# Editing a nanobody against a sugar transporter ATPase

The target was the ATPase component of an ABC-type sugar transport system from *Caballeronia*.

Target sequence: MIYVSSHRQPRDVLNCLEDKLPSVSTSKLGSASELLVGPNAWLVTLTPSQYGSTVKVQKSSEDYGGLPEPEMRFDIARCTT

Starting nanobody, numbered sequentially along the chain: DVQLVESGGGLVQPGGSLRLSCAASGFIFNVEIMGWFRQAPGKEREFIGAILVANGNTFYAVSEWGRFTISRDNSKNTLYLQMNSLRPEDTAVYYCAAQVEDPDNPGKYIFYWGQGTLVTVSS

Predicted complex (target, then binder):
Amino acid sequence: MIYVSSHRQPRDVLNCLEDKLPSVSTSKLGSASELLVGPNAWLVTLTPSQYGSTVKVQKSSEDYGGLPEPEMRFDIARCTT
Amino acid sequence: DVQLVESGGGLVQPGGSLRLSCAASGFIFNVEIMGWFRQAPGKEREFIGAILVANGNTFYAVSEWGRFTISRDNSKNTLYLQMNSLRPEDTAVYYCAAQVEDPDNPGKYIFYWGQGTLVTVSS
Repeated sequence: MIYVSSHRQPRDVLNCLEDKLPSVSTSKLGSASELLVGPNAWLVTLTPSQYGSTVKVQKSSEDYGGLPEPEMRFDIARCTT
Repeated sequence: DVQLVESGGGLVQPGGSLRLSCAASGFIFNVEIMGWFRQAPGKEREFIGAILVANGNTFYAVSEWGRFTISRDNSKNTLYLQMNSLRPEDTAVYYCAAQVEDPDNPGKYIFYWGQGTLVTVSS
């Protein structure tokens, strides 16, 4: 479980993540956006916060051979800073 | 290809400081992000933080906030990790990593690792 606070606005973070992450499927849940990073390897939840965005990253319980954690870490850092 | 070479590791007493370096060479013009990871004996690899090459913005894993500082010298293509107030729990092999956009396949990235430098914090 990775949890990140960002000063970037949710739309900006969302656009960056959709551009950088492989095989992204995006859906809305209330004010949050859920990004399934595929195939079925990561779930990214992007939620508006008072001064920007909150990003929650969860790895699938099954190993589908998707994006390795170090690459996910760099992509999250890129899009939240 | 990009080559990453870490240096600056060694034995240090608790409370001490070290500055690690990571020199990047090869096809470095497409390096977009560099960062540091570490792996302690018997533990999974841990992310420390990263720096974006284009603007110098840094990102730190929460657990390391305040003691470690990442910086980069653009003219030398060298990434640094300044570690202060070192503790025995910081003993690990420290790895430099870089993410490079593939010039032949835009939107695709190649991830490079250095071989690591050992830091031992002990009395």

All structures and effects on binding here came from computation, so they are plausible estimates rather than measurements.

## Round 1: Ala97→Val

The edit Ala97→Val, in the binder's CDR3, was expected to reduce affinity sharply. Alanine had rested against the target's Phe74, whereas the valine variant could not be placed reliably on the target. Valine branches close to the backbone, and its extra methyl groups probably took up space needed by the aromatic ring. The starting design remained the current lead.

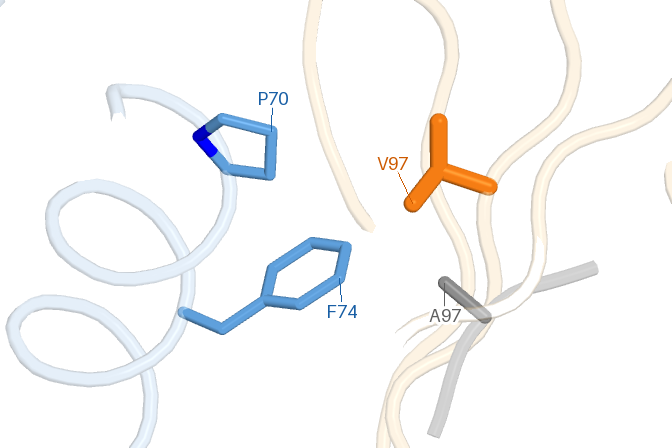
Ala97→Val is shown with the old side chain in gray, the new one in orange, and target residues Pro70 and Phe74 in blue. Dashes in these pictures mark polar contacts in a single prediction; the text follows the consensus of the predictions, so the two can differ.

## Round 2: Gln99→Ala

A large drop in affinity was also predicted for Gln99→Ala. This CDR3 glutamine had lain against the target's Phe74 and hydrogen-bonded to its Arg78. Alanine has neither the reach nor the amide for that role, which may explain why no dependable binding arrangement emerged in this background. The edit was discarded.

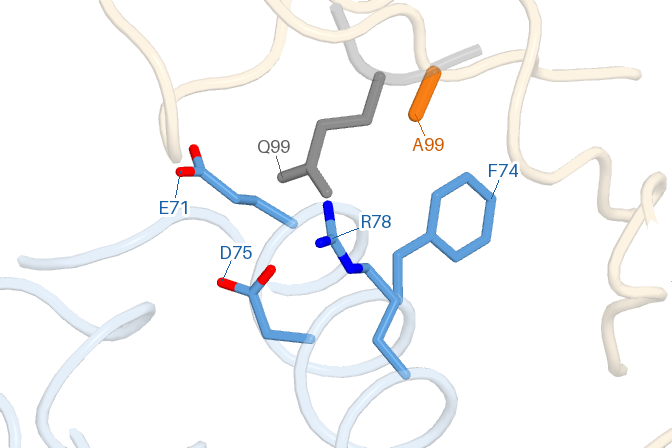
Gln99→Ala is shown beside target residues Glu71, Phe74, Asp75 and Arg78.

## Round 3: Ile33→Val/Ala97→Tyr/Ala98→Ile

Together, Ile33→Val/Ala97→Tyr/Ala98→Ile were expected to reduce affinity greatly, and none was kept. Ile33 in CDR1 and Ala97 in CDR3 had both pressed against the target's Phe74, while the binder's Ala98 only grazed it. The variant gave no trustworthy complex. Crowding by the large tyrosine was a plausible cause, but the effects of the edits could not be separated.

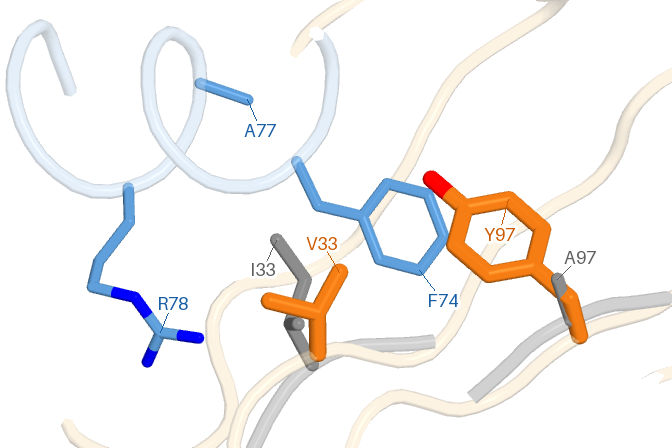
Ile33→Val/Ala97→Tyr are shown near target Phe74, Ala77 and Arg78, with the variant superimposed on the earlier design's pose.

## Round 4: Tyr109→Phe

Tyr109→Phe, in CDR3, left predicted affinity essentially unchanged. Removing the hydroxyl removed a hydrogen bond to the target's Lys20, which the remaining ring only brushed. Meanwhile, the binder's Glu32 gained a salt bridge to that lysine. Either the hydrogen bond was worth little or the new charge pair made up for it. The current lead stayed as it was.

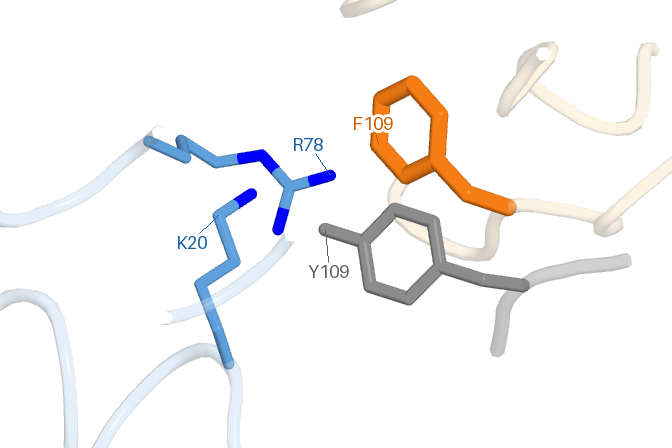
Tyr109→Phe is shown with target residues Lys20 and Arg78.

## Round 5: Tyr109→Leu

At the same position, Tyr109→Leu was expected to enhance affinity. Leucine also gave up the hydrogen bond to the target's Lys20 and made only a glancing contact with its Arg78, so the contacts did not explain the gain. Since phenylalanine had made no difference, a smaller, nonaromatic side chain may simply have suited the loop better. This variant became the current lead.

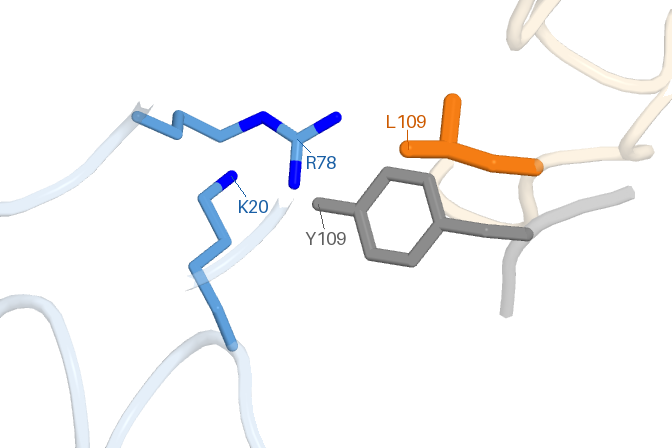
Tyr109→Leu is shown with target residues Lys20 and Arg78.

## Round 6: Ala97→Ile

With Ala97→Ile, expected affinity fell far below that of the current lead, and the edit was dropped. Alanine's contact with the target's Phe74 gave way to a complex too uncertain to interpret. Valine and isoleucine had now each failed as single edits, suggesting that added hydrophobic surface was of no use where there was room for little more than a methyl group.

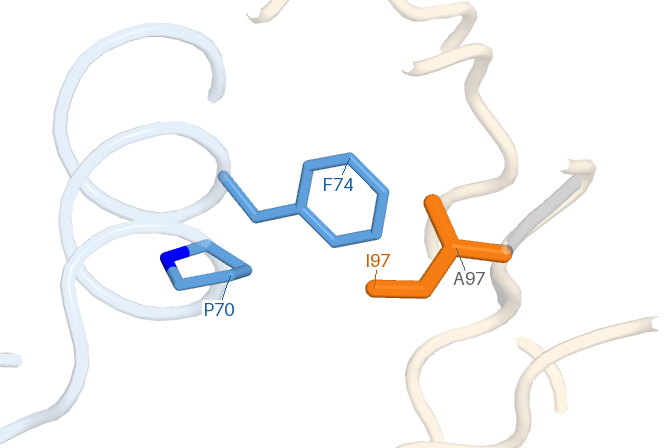
Ala97→Ile is shown near target Pro70 and Phe74, with the variant overlaid on the earlier design's pose.

## Round 7: Ile28→Thr/Gln99→Gly/Glu101→Pro

The combination Ile28→Thr/Gln99→Gly/Glu101→Pro was expected to reduce affinity. Binder positions 28 in CDR1 and 101 in CDR3 had no lasting contact with the target before or after. Gly99 lost glutamine's hydrogen bond to the target's Arg78 and scarcely reached its Phe74.

Elsewhere in the binder, Glu32 settled against target Arg78, the Gly107 backbone hydrogen-bonded to it, and Leu52 moved from it to target Ala77. Glycine loosens a backbone and proline restricts it, so an altered loop shape may have contributed, although no single edit could be blamed. The set was not kept.

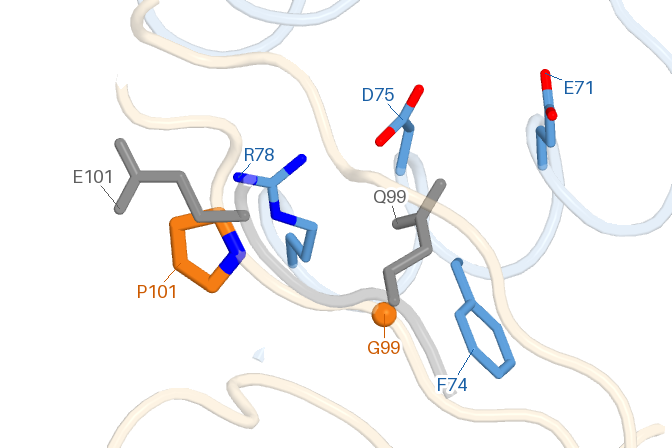
Gln99→Gly/Glu101→Pro are shown with target residues Glu71, Phe74, Asp75 and Arg78.

## Round 8: Ile33→Val

On its own, Ile33→Val brought a steep reduction in predicted affinity. Valine still met the target's Phe74 and also touched its Arg78, but the binder's Gln99 lost its hydrogen bond to that arginine. Removing just one carbon may have disturbed the fit around both target residues, though the contacts only partly accounted for so large an effect. Ile33 was retained.

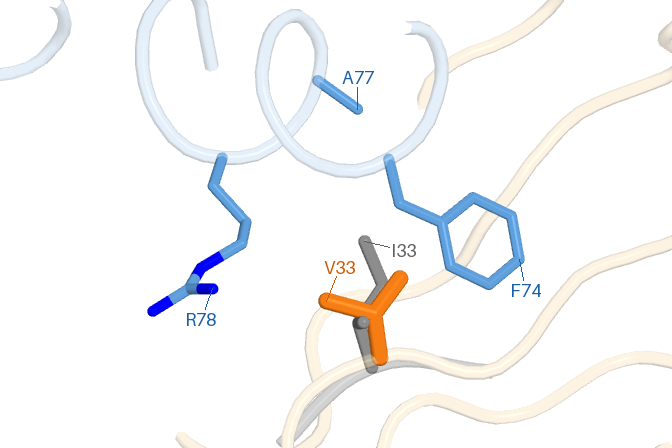
Ile33→Val is shown beside target residues Phe74, Ala77 and Arg78.

## Round 9: Asn57→Gly

Asn57→Gly, in CDR2, was expected to make no appreciable difference to affinity. Both residues merely skimmed the target's Thr81, and the binder's Leu52 took over from its Phe59 in packing against that threonine. This edge of the interface appeared tolerant of small rearrangements. The edit was not carried forward.

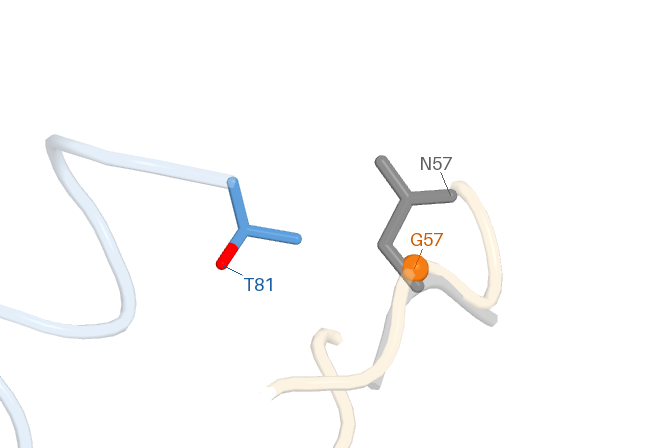
Asn57→Gly is shown next to target residue Thr81.

## Round 10: Gly35→Leu

The CDR1 edit Gly35→Leu was expected to reduce affinity severely and was rejected. Glycine had been just within reach of the target's Phe74, and with leucine the binder found no convincing position on the target. A faint contact need not mean a cavity waiting to be filled: here the absence of a side chain probably left room for the target's ring.

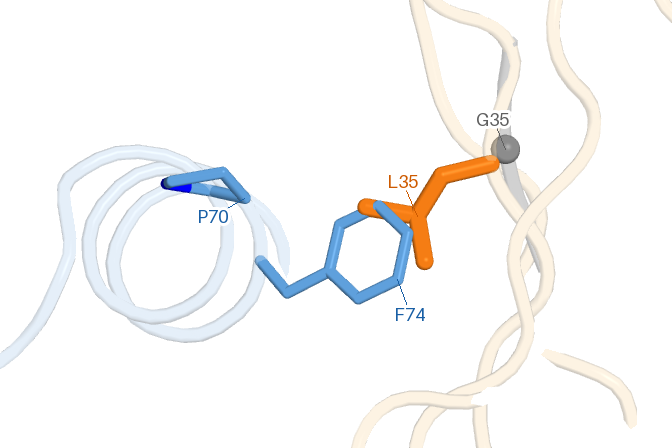
Gly35→Leu is shown near target Pro70 and Phe74, with the variant placed on the earlier design's pose.

## Round 11: Gln99→Gly/Lys108→Arg/Phe111→Ile

The CDR3 edits Gln99→Gly/Lys108→Arg/Phe111→Ile were together expected to enhance affinity. Whereas Lys108 had made no stable contact, Arg108 lay against the target's Pro22 and Glu71 and formed a salt bridge with the latter. The binder's Leu109 now packed against Glu71 too and hydrogen-bonded to it through its backbone, while its Phe59 gained contact with target Ile76.

There were also losses. Gly99 gave up the hydrogen bond to target Arg78 and most of the contact with Phe74, and Ile111 kept Phe74 but no longer reached target Pro70 or Glu71. The smaller residues may have let the loop resettle, bringing arginine's broad, positively charged end to the glutamate. No edit could be credited alone, and all three passed into the current lead.

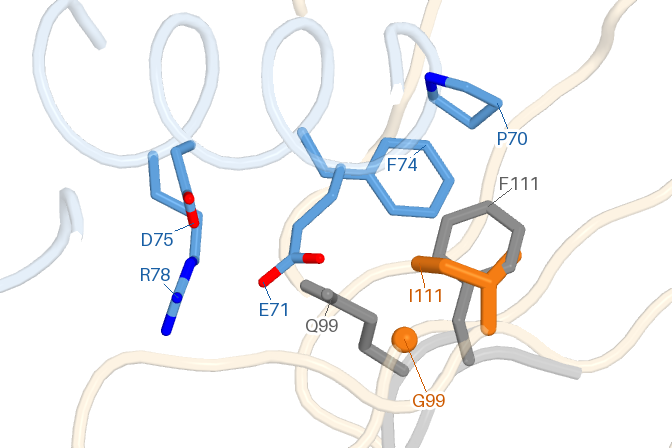
Phe111→Ile/Gln99→Gly are shown with target residues Pro70, Glu71, Phe74, Asp75 and Arg78.

## Round 12: Ile28→Thr/Arg108→Lys/Leu109→Tyr

Predicted affinity dropped sharply with Ile28→Thr/Arg108→Lys/Leu109→Tyr. In the current lead, Ile28 had no steady partner, Arg108 engaged the target's Pro22 and Glu71, and Leu109 lay against its Glu71, Phe74 and Arg78. The variant yielded no reliable complex. Lysine preserves charge but not arginine's hydrogen-bonding geometry, and tyrosine is bulkier than leucine, so either reversion might have upset the loop. All three edits were discarded.

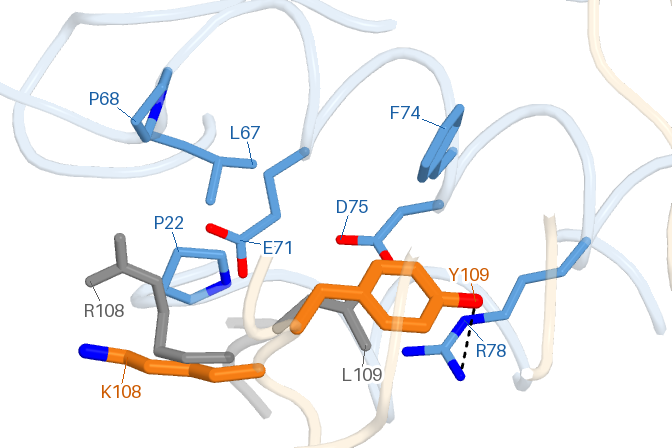
Leu109→Tyr/Arg108→Lys are shown among target residues including Pro22, Glu71, Phe74 and Arg78.

## Round 13: Ile111→Leu

Affinity was expected to hold roughly steady with Ile111→Leu. Leucine kept the contact with the target's Phe74 and extended to its Pro70 and Glu71. The binder's Glu32 gained a salt bridge to target Arg78, but its Leu109 stopped packing against Glu71. These changes seemed to balance, suggesting that either aliphatic shape could serve. The current lead kept Ile111.

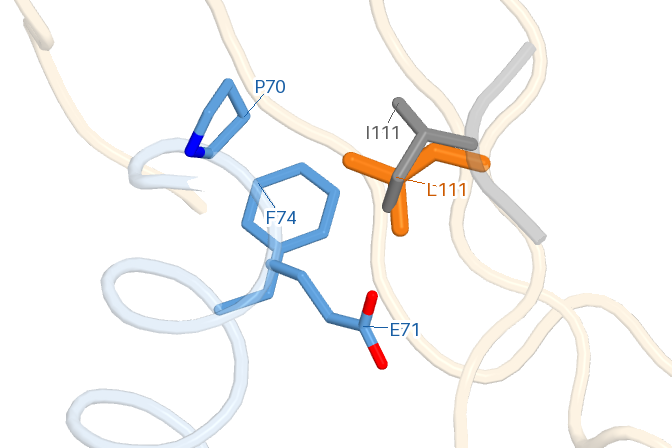
Ile111→Leu is shown beside target residues Pro70, Glu71 and Phe74.

## Round 14: Gly35→Lys

For Gly35→Lys, the prediction was a large reduction in affinity. Glycine had lightly touched the target's Phe74, and the lysine variant could not be positioned with confidence. Burying a charge beside that ring could be costly, but uncharged leucine had failed here too, making lack of space the simpler explanation. Gly35 stayed.

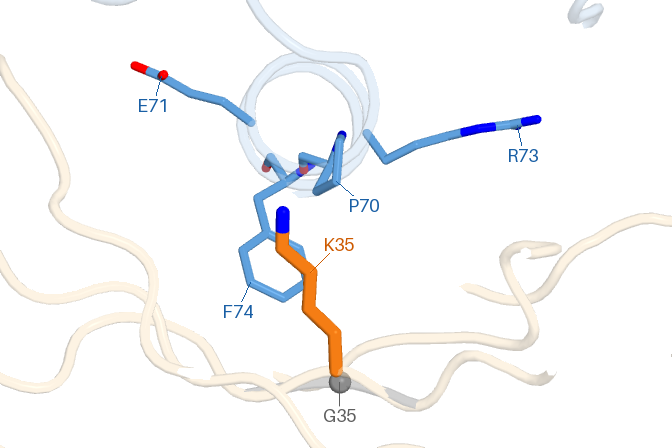
Gly35→Lys is shown near target Pro70, Glu71, Arg73 and Phe74, with the variant superimposed on the earlier design's pose.

## Round 15: Ala98→Gly/Glu101→Arg/Arg108→Thr

Ala98→Gly/Glu101→Arg/Arg108→Thr, all in CDR3, were expected to reduce affinity and were not adopted. Position 98 remained in marginal contact with the target's Phe74. Glu101, which in the current lead formed salt bridges with target Lys20 and Arg78, became an arginine with no stable partner. Thr108 lost arginine's packing and salt bridge, only brushing target Glu71 and Arg78. The loss of complementary charges probably outweighed a new salt bridge from the binder's Glu32 to Arg78, though each edit's share was unknown.

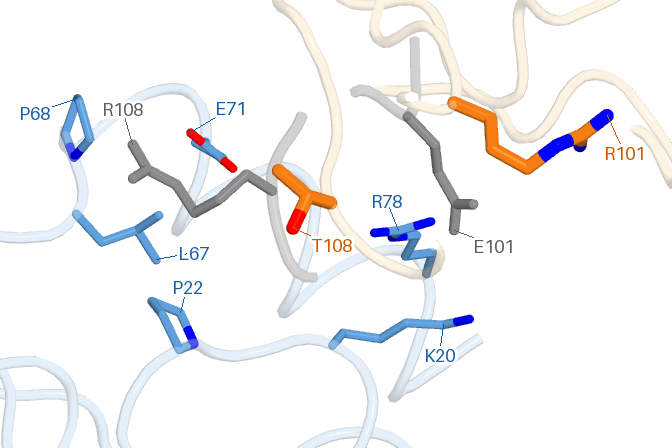
Arg108→Thr/Glu101→Arg are shown among target residues including Lys20, Pro22, Glu71 and Arg78.

## Round 16: Leu52→Ser

In CDR2, Leu52→Ser lowered the expected affinity. Leucine had leaned on the target's Arg78, whereas the short, polar serine made no persistent contact. Although arginine is charged, its long side chain offers a surface for nonpolar packing, and losing that packing plausibly caused the decline. The binder's Glu32 again paired with Arg78 without making up the difference, so Leu52 was kept.

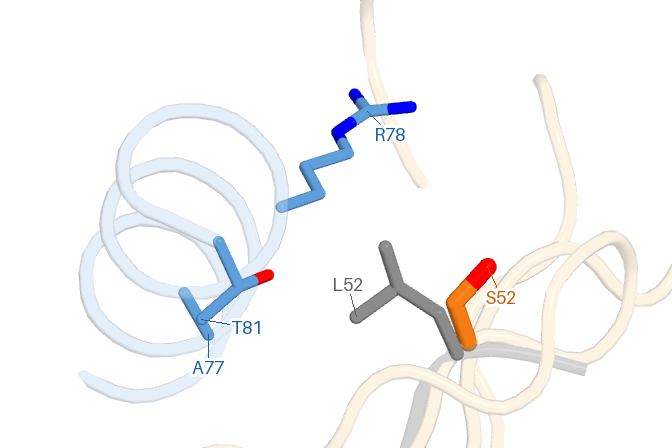
Leu52→Ser is shown with target residues Ala77, Arg78 and Thr81.

## Round 17: Ile33→Tyr

Ile33→Tyr was expected to reduce affinity greatly. Tyrosine maintained contact with the target's Phe74 and reached its Pro70, but the whole binder shifted. Its Phe37 lost contact with Pro70, and its Phe47 and Ala50 came away from Phe74. The larger ring apparently gained local contact at the expense of the surrounding fit. The current lead was unchanged.

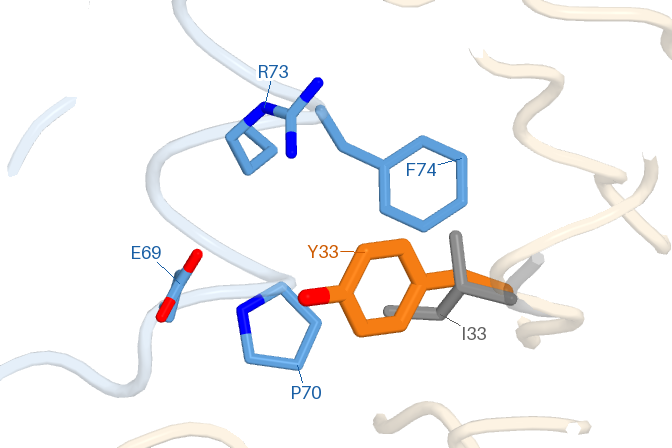
Ile33→Tyr is shown near target Glu69, Pro70, Arg73 and Phe74, with the old binder overlaid on the new pose.

## The resulting design

The best design overall came from round 11 and carried Gln99→Gly/Lys108→Arg/Tyr109→Leu/Phe111→Ile. Together these edits were expected to enhance affinity greatly over the starting nanobody, and the interface was modelled with confidence.

Final sequence: DVQLVESGGGLVQPGGSLRLSCAASGFIFNVEIMGWFRQAPGKEREFIGAILVANGNTFYAVSEWGRFTISRDNSKNTLYLQMNSLRPEDTAVYYCAAGVEDPDNPGRLIIYWGQGTLVTVSS

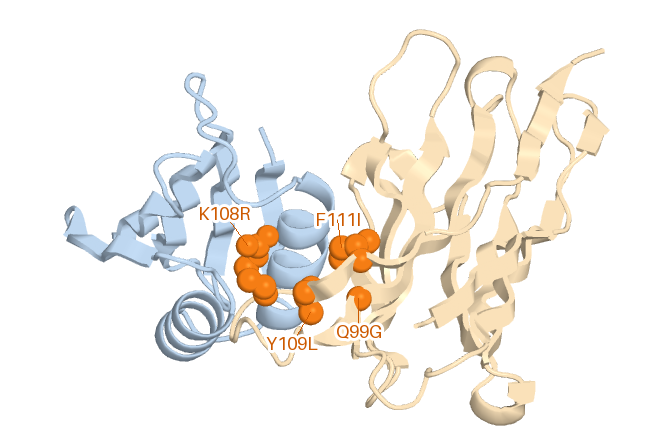
The whole final complex is shown with the target in pale blue, the binder in pale orange, and side chains that differ from the start as orange spheres.

## What this target wanted from a binder

Above all, the predictions favored a closely fitted hydrophobic pocket for Phe74, which projected from a target helix. The binder's Ile33, Phe37, Phe47, Ala50, Ala97, Leu109 and Ile111 supplied it. Isoleucine was preferred at 33, alanine at 97 and glycine at nearby 35. Leucine fared better than aromatic residues at 109, while 111 accepted isoleucine or leucine.

Around this pocket, the binder's Leu52 provided useful packing against target Arg78. Framework residues Phe37 and Trp113 covered target Pro70, and Phe59 in CDR2 met target Val4, Ile76, Ala77 and Thr81, although these aromatic residues were never varied. The favored design also matched the target's charges, with Arg108 facing target Glu71 and Glu101 facing target Lys20 and Arg78. Support for those charges came from combined edits, and Gly99 was favored only alongside Arg108 and Ile111 in a loop already carrying Leu109.

The predictions argued against enlarging binder positions 35 or 97, changing the size of Ile33, replacing Leu52 with a small polar residue, trimming Gln99 on its own, or giving up the complementary charges in CDR3.